The surface covered by the binder is a stretch of largely hydrophobic strands, bordered by a helix and by loops bearing polar, charged and aromatic side chains. It belongs to a bacterial PLD phosphodiesterase domain-containing protein, and the binder is a 68-residue minibinder with three helices. All structures and effects on binding described here were computed, not measured.

Target sequence: MKLEFPIITTPVKDDFLTKFQQLVDSDFKELILIAPFVDGQLIQNLMLRFPLSERKLTIVTRYGDLYKKQKKNLNIAVKRLTKMARKDPTLSQRVIWYVNKRVHAKVFIVNWESVLFGSQNLTYSALKENYELGAYFEDLAQYKSDLETFVKAVISGSTQTLFPT

Starting design: DEEEDEEEVREAMRELLELLIELFKSGKIKNIFALMFFLMQIPDSKDAEVTKEAVEELIEIARRIMES

Predicted complex (target, then binder):
């Protein structure tokens, strides 16, 4: 078991952003993003840097209790995914964005090999402004079964998808 | 003093994390979800005092588990 500690974000230190950037800049094949709140701009930026032809992306968020501006930004991200799917029909089989109205966890899984989790949503405030505490596990072998069960439960509790539509 | 407040929060967060690691190594916290549950209790806040108070409450809980 490899455990990288601590990931502490304050208004002047962006350890979560740095770790998240390292993860998305890697040669990953599968990314699972679970958080109550995400900024649509961060998802759009991920899509621009993320060649999806062979990669899988699962997103689980809330939707119905978002700020008007935040919901608008999510809708723009979904529109971009839809436009990309017109150019690459396989995208609808590899990218799924679920809505779970009760999700509380903040869990980001890479290749089912590592997980970043903690207090942080995938939002501008969590990356730049808030005090956040997180942990990063690099070798999930002994926890993978439990995390798979957890992810299945979160997905099974979803009420709709934002993508594919 | 904002620098002093930030350092106080950072020190409290470091203390909490050290306790959680020790609970995990000792087997008193056996699964990853207990760690996730602790960390989820930290509020969505940029306020140092709000954050420090929440972290100190979590430290107290962790210490009780360690001593049980």

In the starting model, the binder's first helix ran along the target's N-terminal segment and reached across to target Y131 and L133. The second helix lay over target F117 and F137, the following loop paired with the backbone of target Y131, and the third helix rested against that same tyrosine.

Trial 1 changed R to E at position 10, in the first helix, and was predicted to be tolerated. The arginine had only grazed the target, whereas the glutamate settled against target I8 and K13. An acid should suit a neighbouring lysine, but binder R14 also came close to that lysine, possibly cancelling the benefit. The starting design remained the running best.

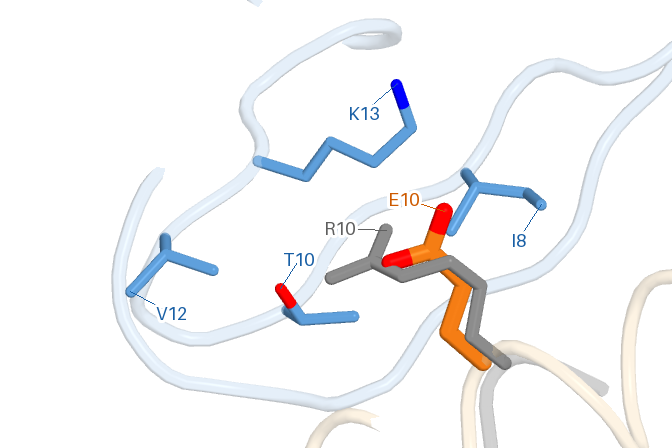
R to E at position 10, with the old side chain in gray, the new one in orange and target I8, T10, V12 and K13 in blue. Throughout, dashed lines are the polar contacts of just the one model drawn; the text follows the consensus of the predictions, so the two can differ.

Trial 2 combined L to D at position 35 with D to S at position 44, and came out behind in the prediction. In the second helix, leucine had touched target F117 and F137, while aspartate reached only F117. In the loop, serine exchanged a hydrogen bond to target N130 for bonds to target E132 and the S119 backbone. Placing a charge against aromatic rings seemed the likelier cost, though the edits were not separated.

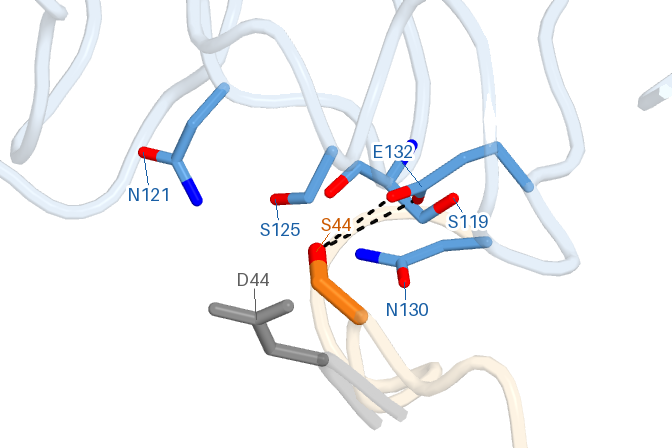
D to S at position 44, near target S119, N130 and E132.

Trial 3 made three edits, I to V at position 21, I to V at position 42 and D to S at position 47, which together were expected to reduce affinity. The valines kept the old partners, target F5 for position 21 and target S119 and L133 for position 42, and loop position 47 stayed peripheral. Shorter side chains may have packed less snugly, but the contacts gave no clear explanation.

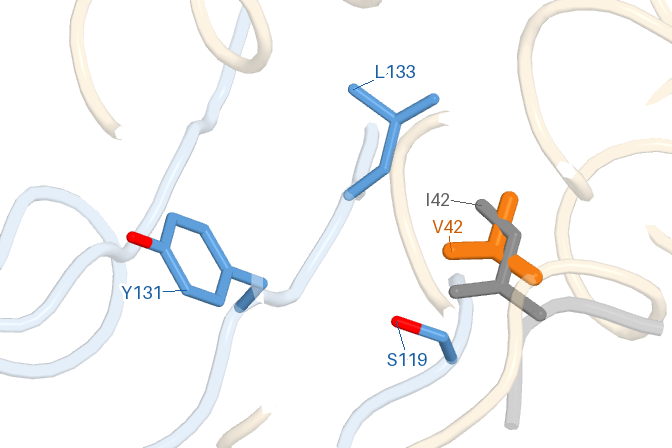
I to V at position 42, beside target S119, Y131 and L133.

In trial 4, E to D at position 6, F to Y at position 24 and K to L at position 46 were predicted to be severely damaging. The original residues had met target P11 and Y131, target M1, F137 and Y143, and target E129, respectively. The variant could not be placed reliably on the target, so no new contacts could be read and no single edit blamed.

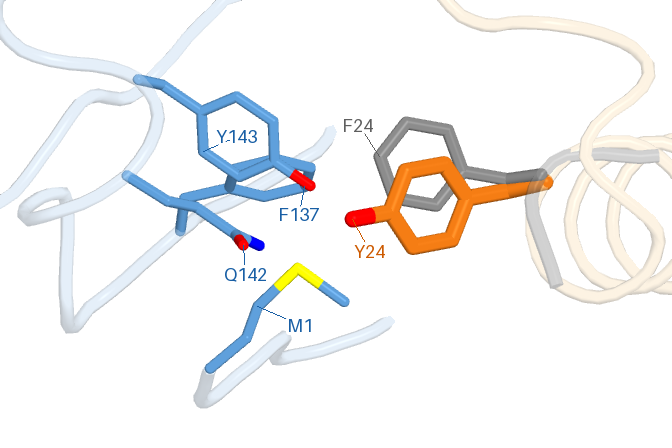
F to Y at position 24, overlaid on the earlier design's pose near target M1, F137 and Y143.

Trial 5, L to Y at position 17, came out ahead in the prediction and became the running best. From the middle of the first helix, leucine had contacted target F5 and P6. Tyrosine kept both, added target L133 and hydrogen-bonded to the backbone of target E4. It probably suited this spot because its ring could cover nonpolar surface while its hydroxyl met an exposed strand backbone.

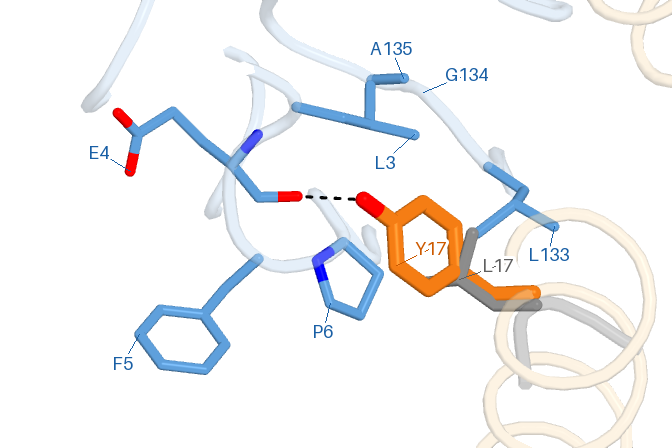
L to Y at position 17, among target E4, F5, P6 and L133.

Trial 6 paired M to A at position 40 with D to S at position 44, and was expected to enhance affinity. Alanine gave up the methionine's contact with target H104 and only skimmed the nearby loops. Serine removed a negative charge beside target E132, hydrogen-bonding instead to that glutamate and to the target S119 backbone. Relief of repulsion was a plausible reason, although alanine may have contributed. Both edits were carried forward, and the result cast further suspicion on binder D35 in trial 2.

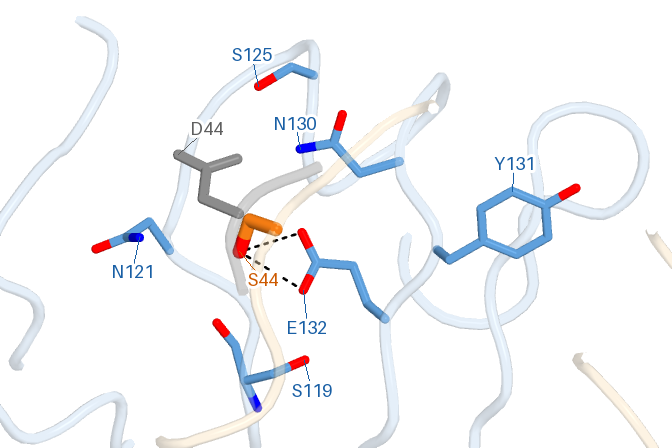
D to S at position 44, with target S119, N130, Y131 and E132.

Trial 7 brought together E to N at position 6, R to E at position 10 and L to M at position 35, a set predicted to be advantageous. Position 6 moved its hydrogen bond from target T10 to target Y131 and now touched target P11. Binder E10 added contact with target K13, and methionine lay on target F117 and F137 as leucine had. The position 10 edit had made no difference alone, suggesting that the gain came from the others or from the combination. All three entered the running best.

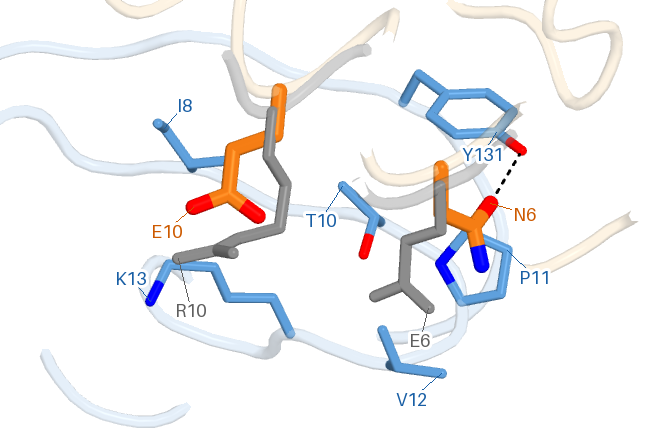
E to N at position 6 and R to E at position 10, near target I8, P11, K13 and Y131.

With F to L at position 24 and F to L at position 33, trial 8 came out ahead in the prediction, and both edits were kept. Binder L24 traded target M1 for F137 while retaining Y143, and binder L33 kept target F150 but released D146 and L147. Elsewhere, binder I21 reached target F137, binder Y17 bonded to the target F5 backbone, and binder K25 formed a salt bridge with target E4. The smaller side chains may have let the first helix seat more closely.

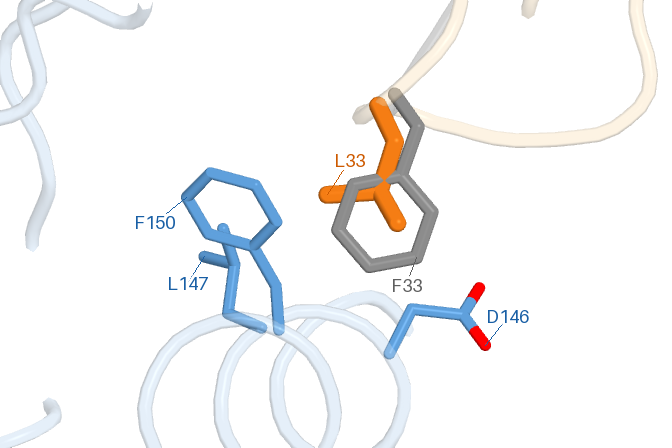
F to L at position 33, facing target D146, L147 and F150.

Trial 9 changed M to F at position 13 and S to Q at position 68, leaving predicted affinity about level. Phenylalanine met the same target residues as methionine, I8, Y131, E132 and L133, so this site apparently accepted either hydrophobic shape. The binder's C-terminal residue had no lasting contact in either form. Neither edit was kept.

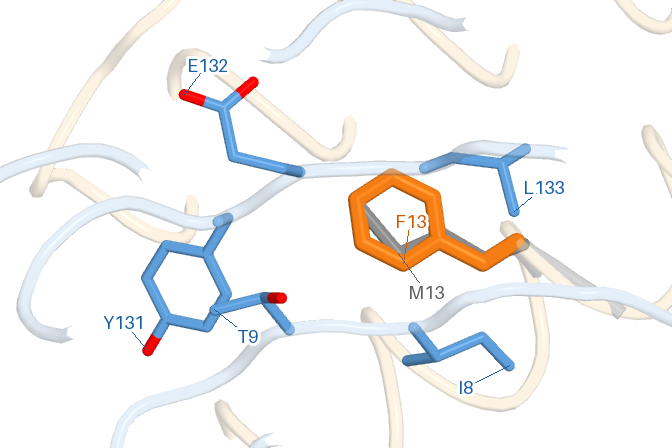
M to F at position 13, among target I8, Y131, E132 and L133.

Trial 10, M to I at position 36 plus P to L at position 43, fell far behind in the prediction. The methionine had spanned target V107, F117, L147 and F150, while the proline merely brushed target Y131. No trustworthy bound arrangement emerged. A branched residue may have fitted poorly in the second helix, or the loop may have needed proline to hold its shape.

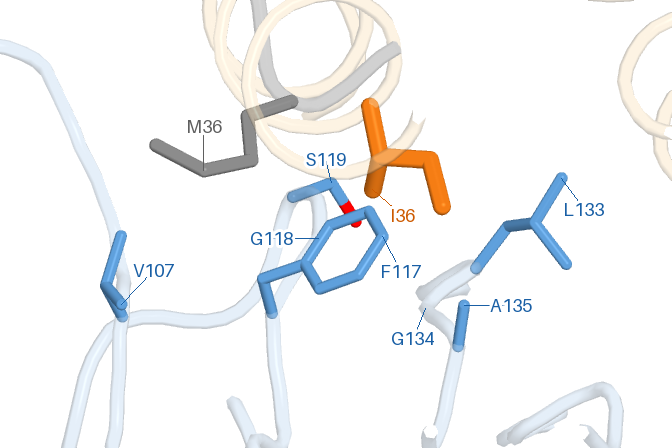
M to I at position 36, superimposed on the earlier design's pose near target V107 and F117.

In trial 11, Y to E at position 17 and A to L at position 40 were expected to reduce affinity sharply. Glutamate stayed against target F5 and P6 but lost the backbone hydrogen bond, and leucine reached target H104, A105 and K106. Several other first-helix contacts disappeared. A charge on nonpolar surface was a likely penalty, though added bulk at position 40 could also have mattered.

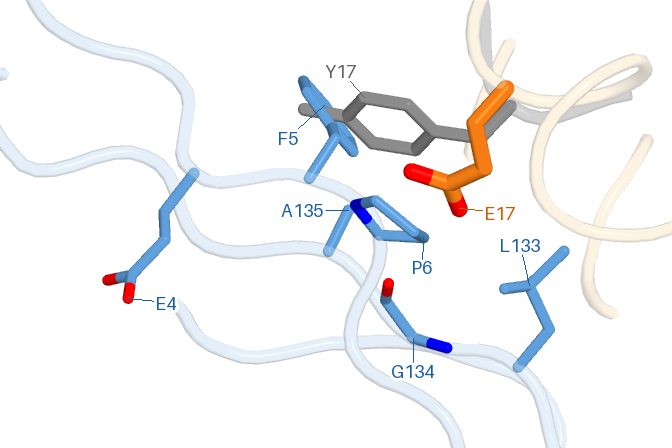
Y to E at position 17, beside target F5, P6, L133 and A135.

Trial 12 changed Y to M at position 17 alone and was predicted to be damaging. Methionine contacted target P6, L133 and A135 but neither touched target F5 nor bonded to its backbone. The salt bridge from binder K25 to target E4 also went. As with the original leucine, hydrophobic character seemed to supply only part of what tyrosine offered.

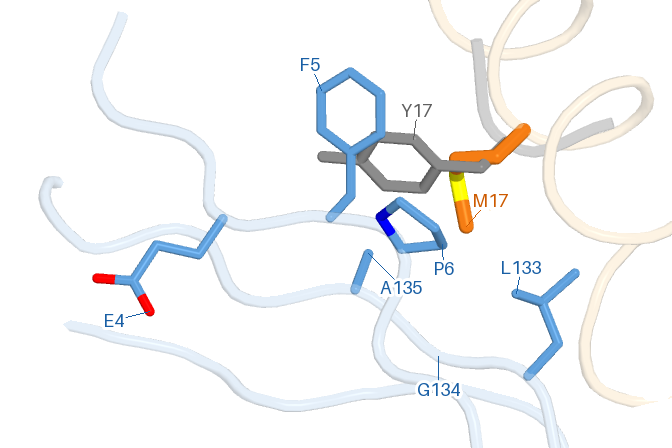
Y to M at position 17, with target F5, P6, L133 and A135.

Trial 13, R to I at position 14, made little difference in the prediction and was not adopted. Isoleucine preserved the first helix's contact here with target I8 and removed a positive charge near target K13, which formed a salt bridge with binder E10. Binder M13 lost target I8, however, perhaps offsetting the improved charge pairing.

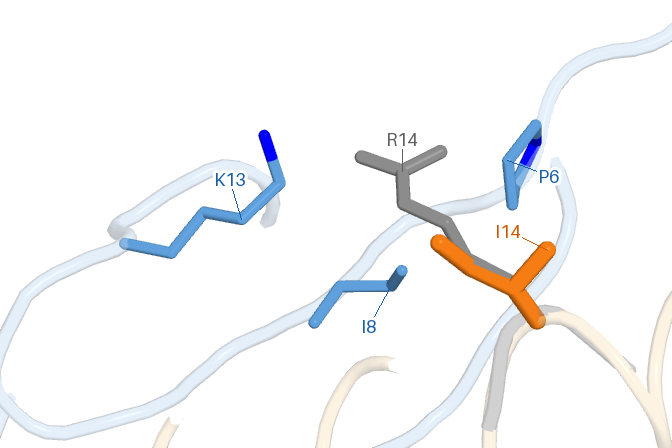
R to I at position 14, near target P6, I8 and K13.

Trial 14 joined M to A at position 36 with S to T at position 45, and the pair was predicted to be tolerated. Alanine retained only target F117, and threonine preserved the backbone pairing with target Y131. The contacts did not explain why so much packing could go at no apparent cost, but the result argued against lost methionine contacts as the sole cause in trial 10. The running best was unchanged.

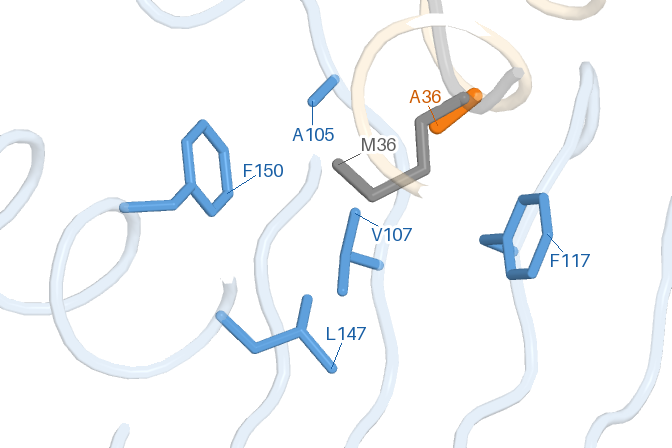
M to A at position 36, facing target V107, F117, L147 and F150.

Trial 15 changed Y to R at position 17 and came out far behind in the prediction. Arginine kept the hydrogen bond to the target F5 backbone and still lay on target F5 and P6, but it lost target A135, and contacts shifted along the first helix. The hydrogen bond was evidently insufficient, and the site probably favored a neutral ring over a flexible, charged chain.

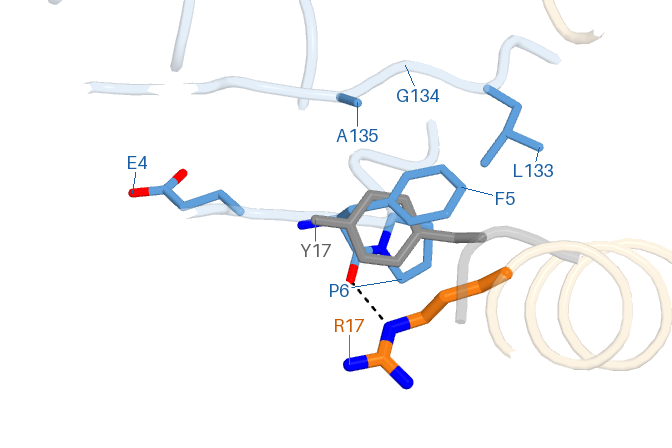
Y to R at position 17, among target F5, P6 and A135.

For trial 16, A to R at position 48, the prediction was essentially unchanged. Both residues leaned on target Y131 from the start of the third helix, and arginine found no additional partner, perhaps because its charged tip faced solvent. Alanine was retained.

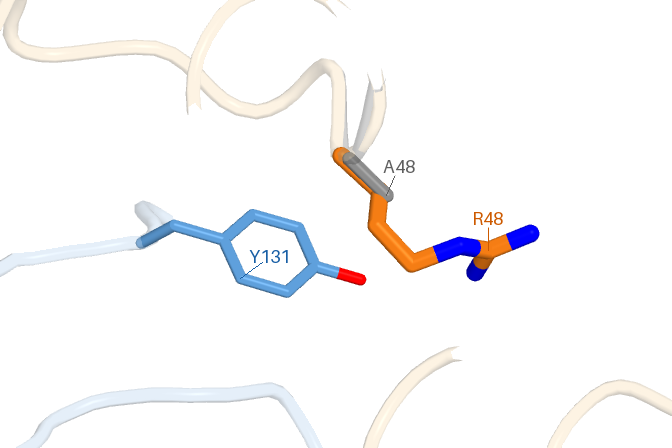
A to R at position 48, next to target Y131.

Trial 17 changed K to F at position 46 and was expected neither to enhance nor to reduce affinity. The lysine's salt bridge to target E129 disappeared, and the ring made only glancing contact with target E129, N130 and Y131. Salt bridges at an interface's rim often contribute little, which may have applied to this loop. Lysine stayed.

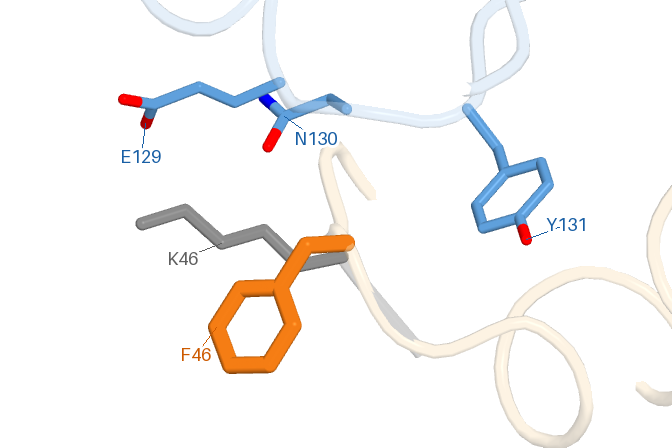
K to F at position 46, near target E129, N130 and Y131.

In trial 18, M to L at position 35 and L to S at position 39 were predicted to be strongly damaging. Binder L39 had covered target F117, G118, L133 and G134, of which serine reached only G118. Binder positions 21, 24 and 35 all lost target F137. Since earlier running bests had carried leucine at position 35, the likelier cause was a small polar residue leaving the hydrophobic centre unfilled.

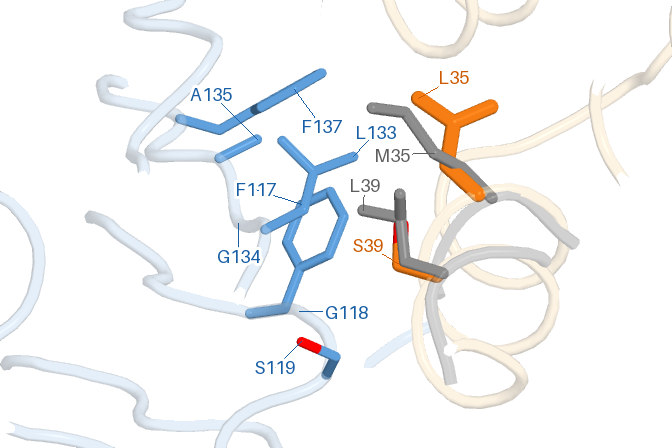
L to S at position 39 and M to L at position 35, over target F117, G118, L133 and F137.

Trial 19 combined N to Q at position 31, A to Y at position 40 and S to F at position 45, and was expected to reduce affinity greatly. Previously, binder N31 had touched target D146, binder A40 had sat lightly by the target's loops, and binder S45 had paired with the target Y131 backbone. The variant's placement was too uncertain to interpret, although crowding by the new rings was one possibility.

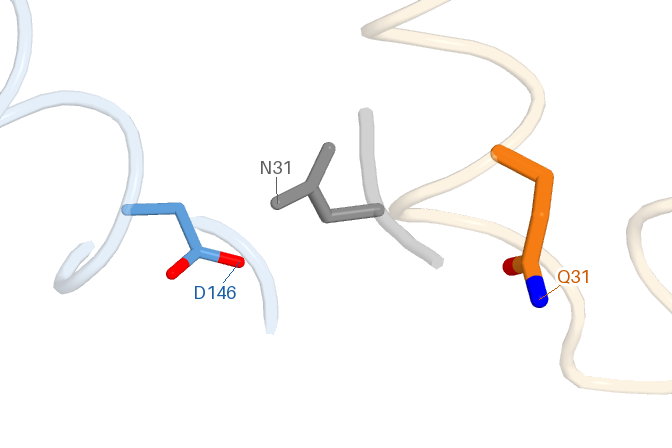
N to Q at position 31, laid over the earlier design's pose beside target D146.

The best design overall was the one from trial 8, which came out far ahead of the start in the prediction and had a confidently modelled interface. Its new residues were N6, E10, Y17, L24, L33, M35, A40 and S44.

Final design: DEEEDNEEVEEAMRELYELLIELLKSGKIKNILAMMFFLAQIPSSKDAEVTKEAVEELIEIARRIMES

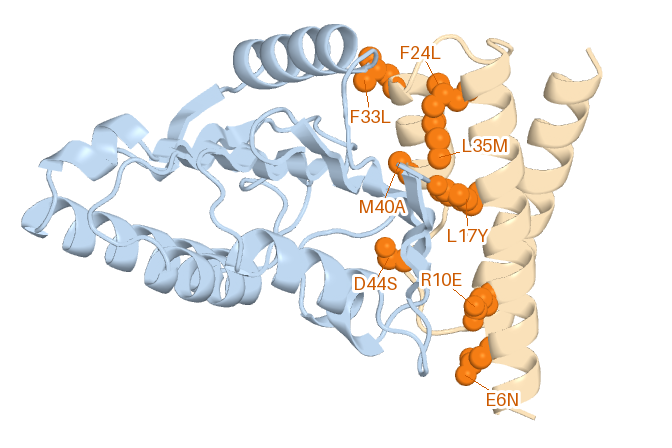
The final complex, with the target in pale blue, the binder in pale orange and side chains that differ from the start as orange spheres.

Against this target, the predictions favored a hydrophobic face over target F117, L133 and F137, supplied by binder I21, I32, M35, L39 and I42, with leucines preferred as a pair to phenylalanines at positions 24 and 33. The clearest single preference was tyrosine at binder position 17, combining a neutral ring against target F5 and P6 with a hydrogen bond to the target backbone. Beside the target's loops, the favored combination was a small residue at position 40 and a neutral hydrogen-bond donor at position 44, facing target E132. Target Y131 was held by the backbone of position 45 and the side chain of binder N6. Positions 13, 14, 46 and 48 had room for variation.

The predictions argued against charge at position 17. Less certainly, because the edits came in groups, they also disfavored an acid at position 35, a small polar residue at position 39, bulk at position 40, shorter side chains at positions 21 and 42, and isoleucine at position 36 together with loss of the loop proline at position 43.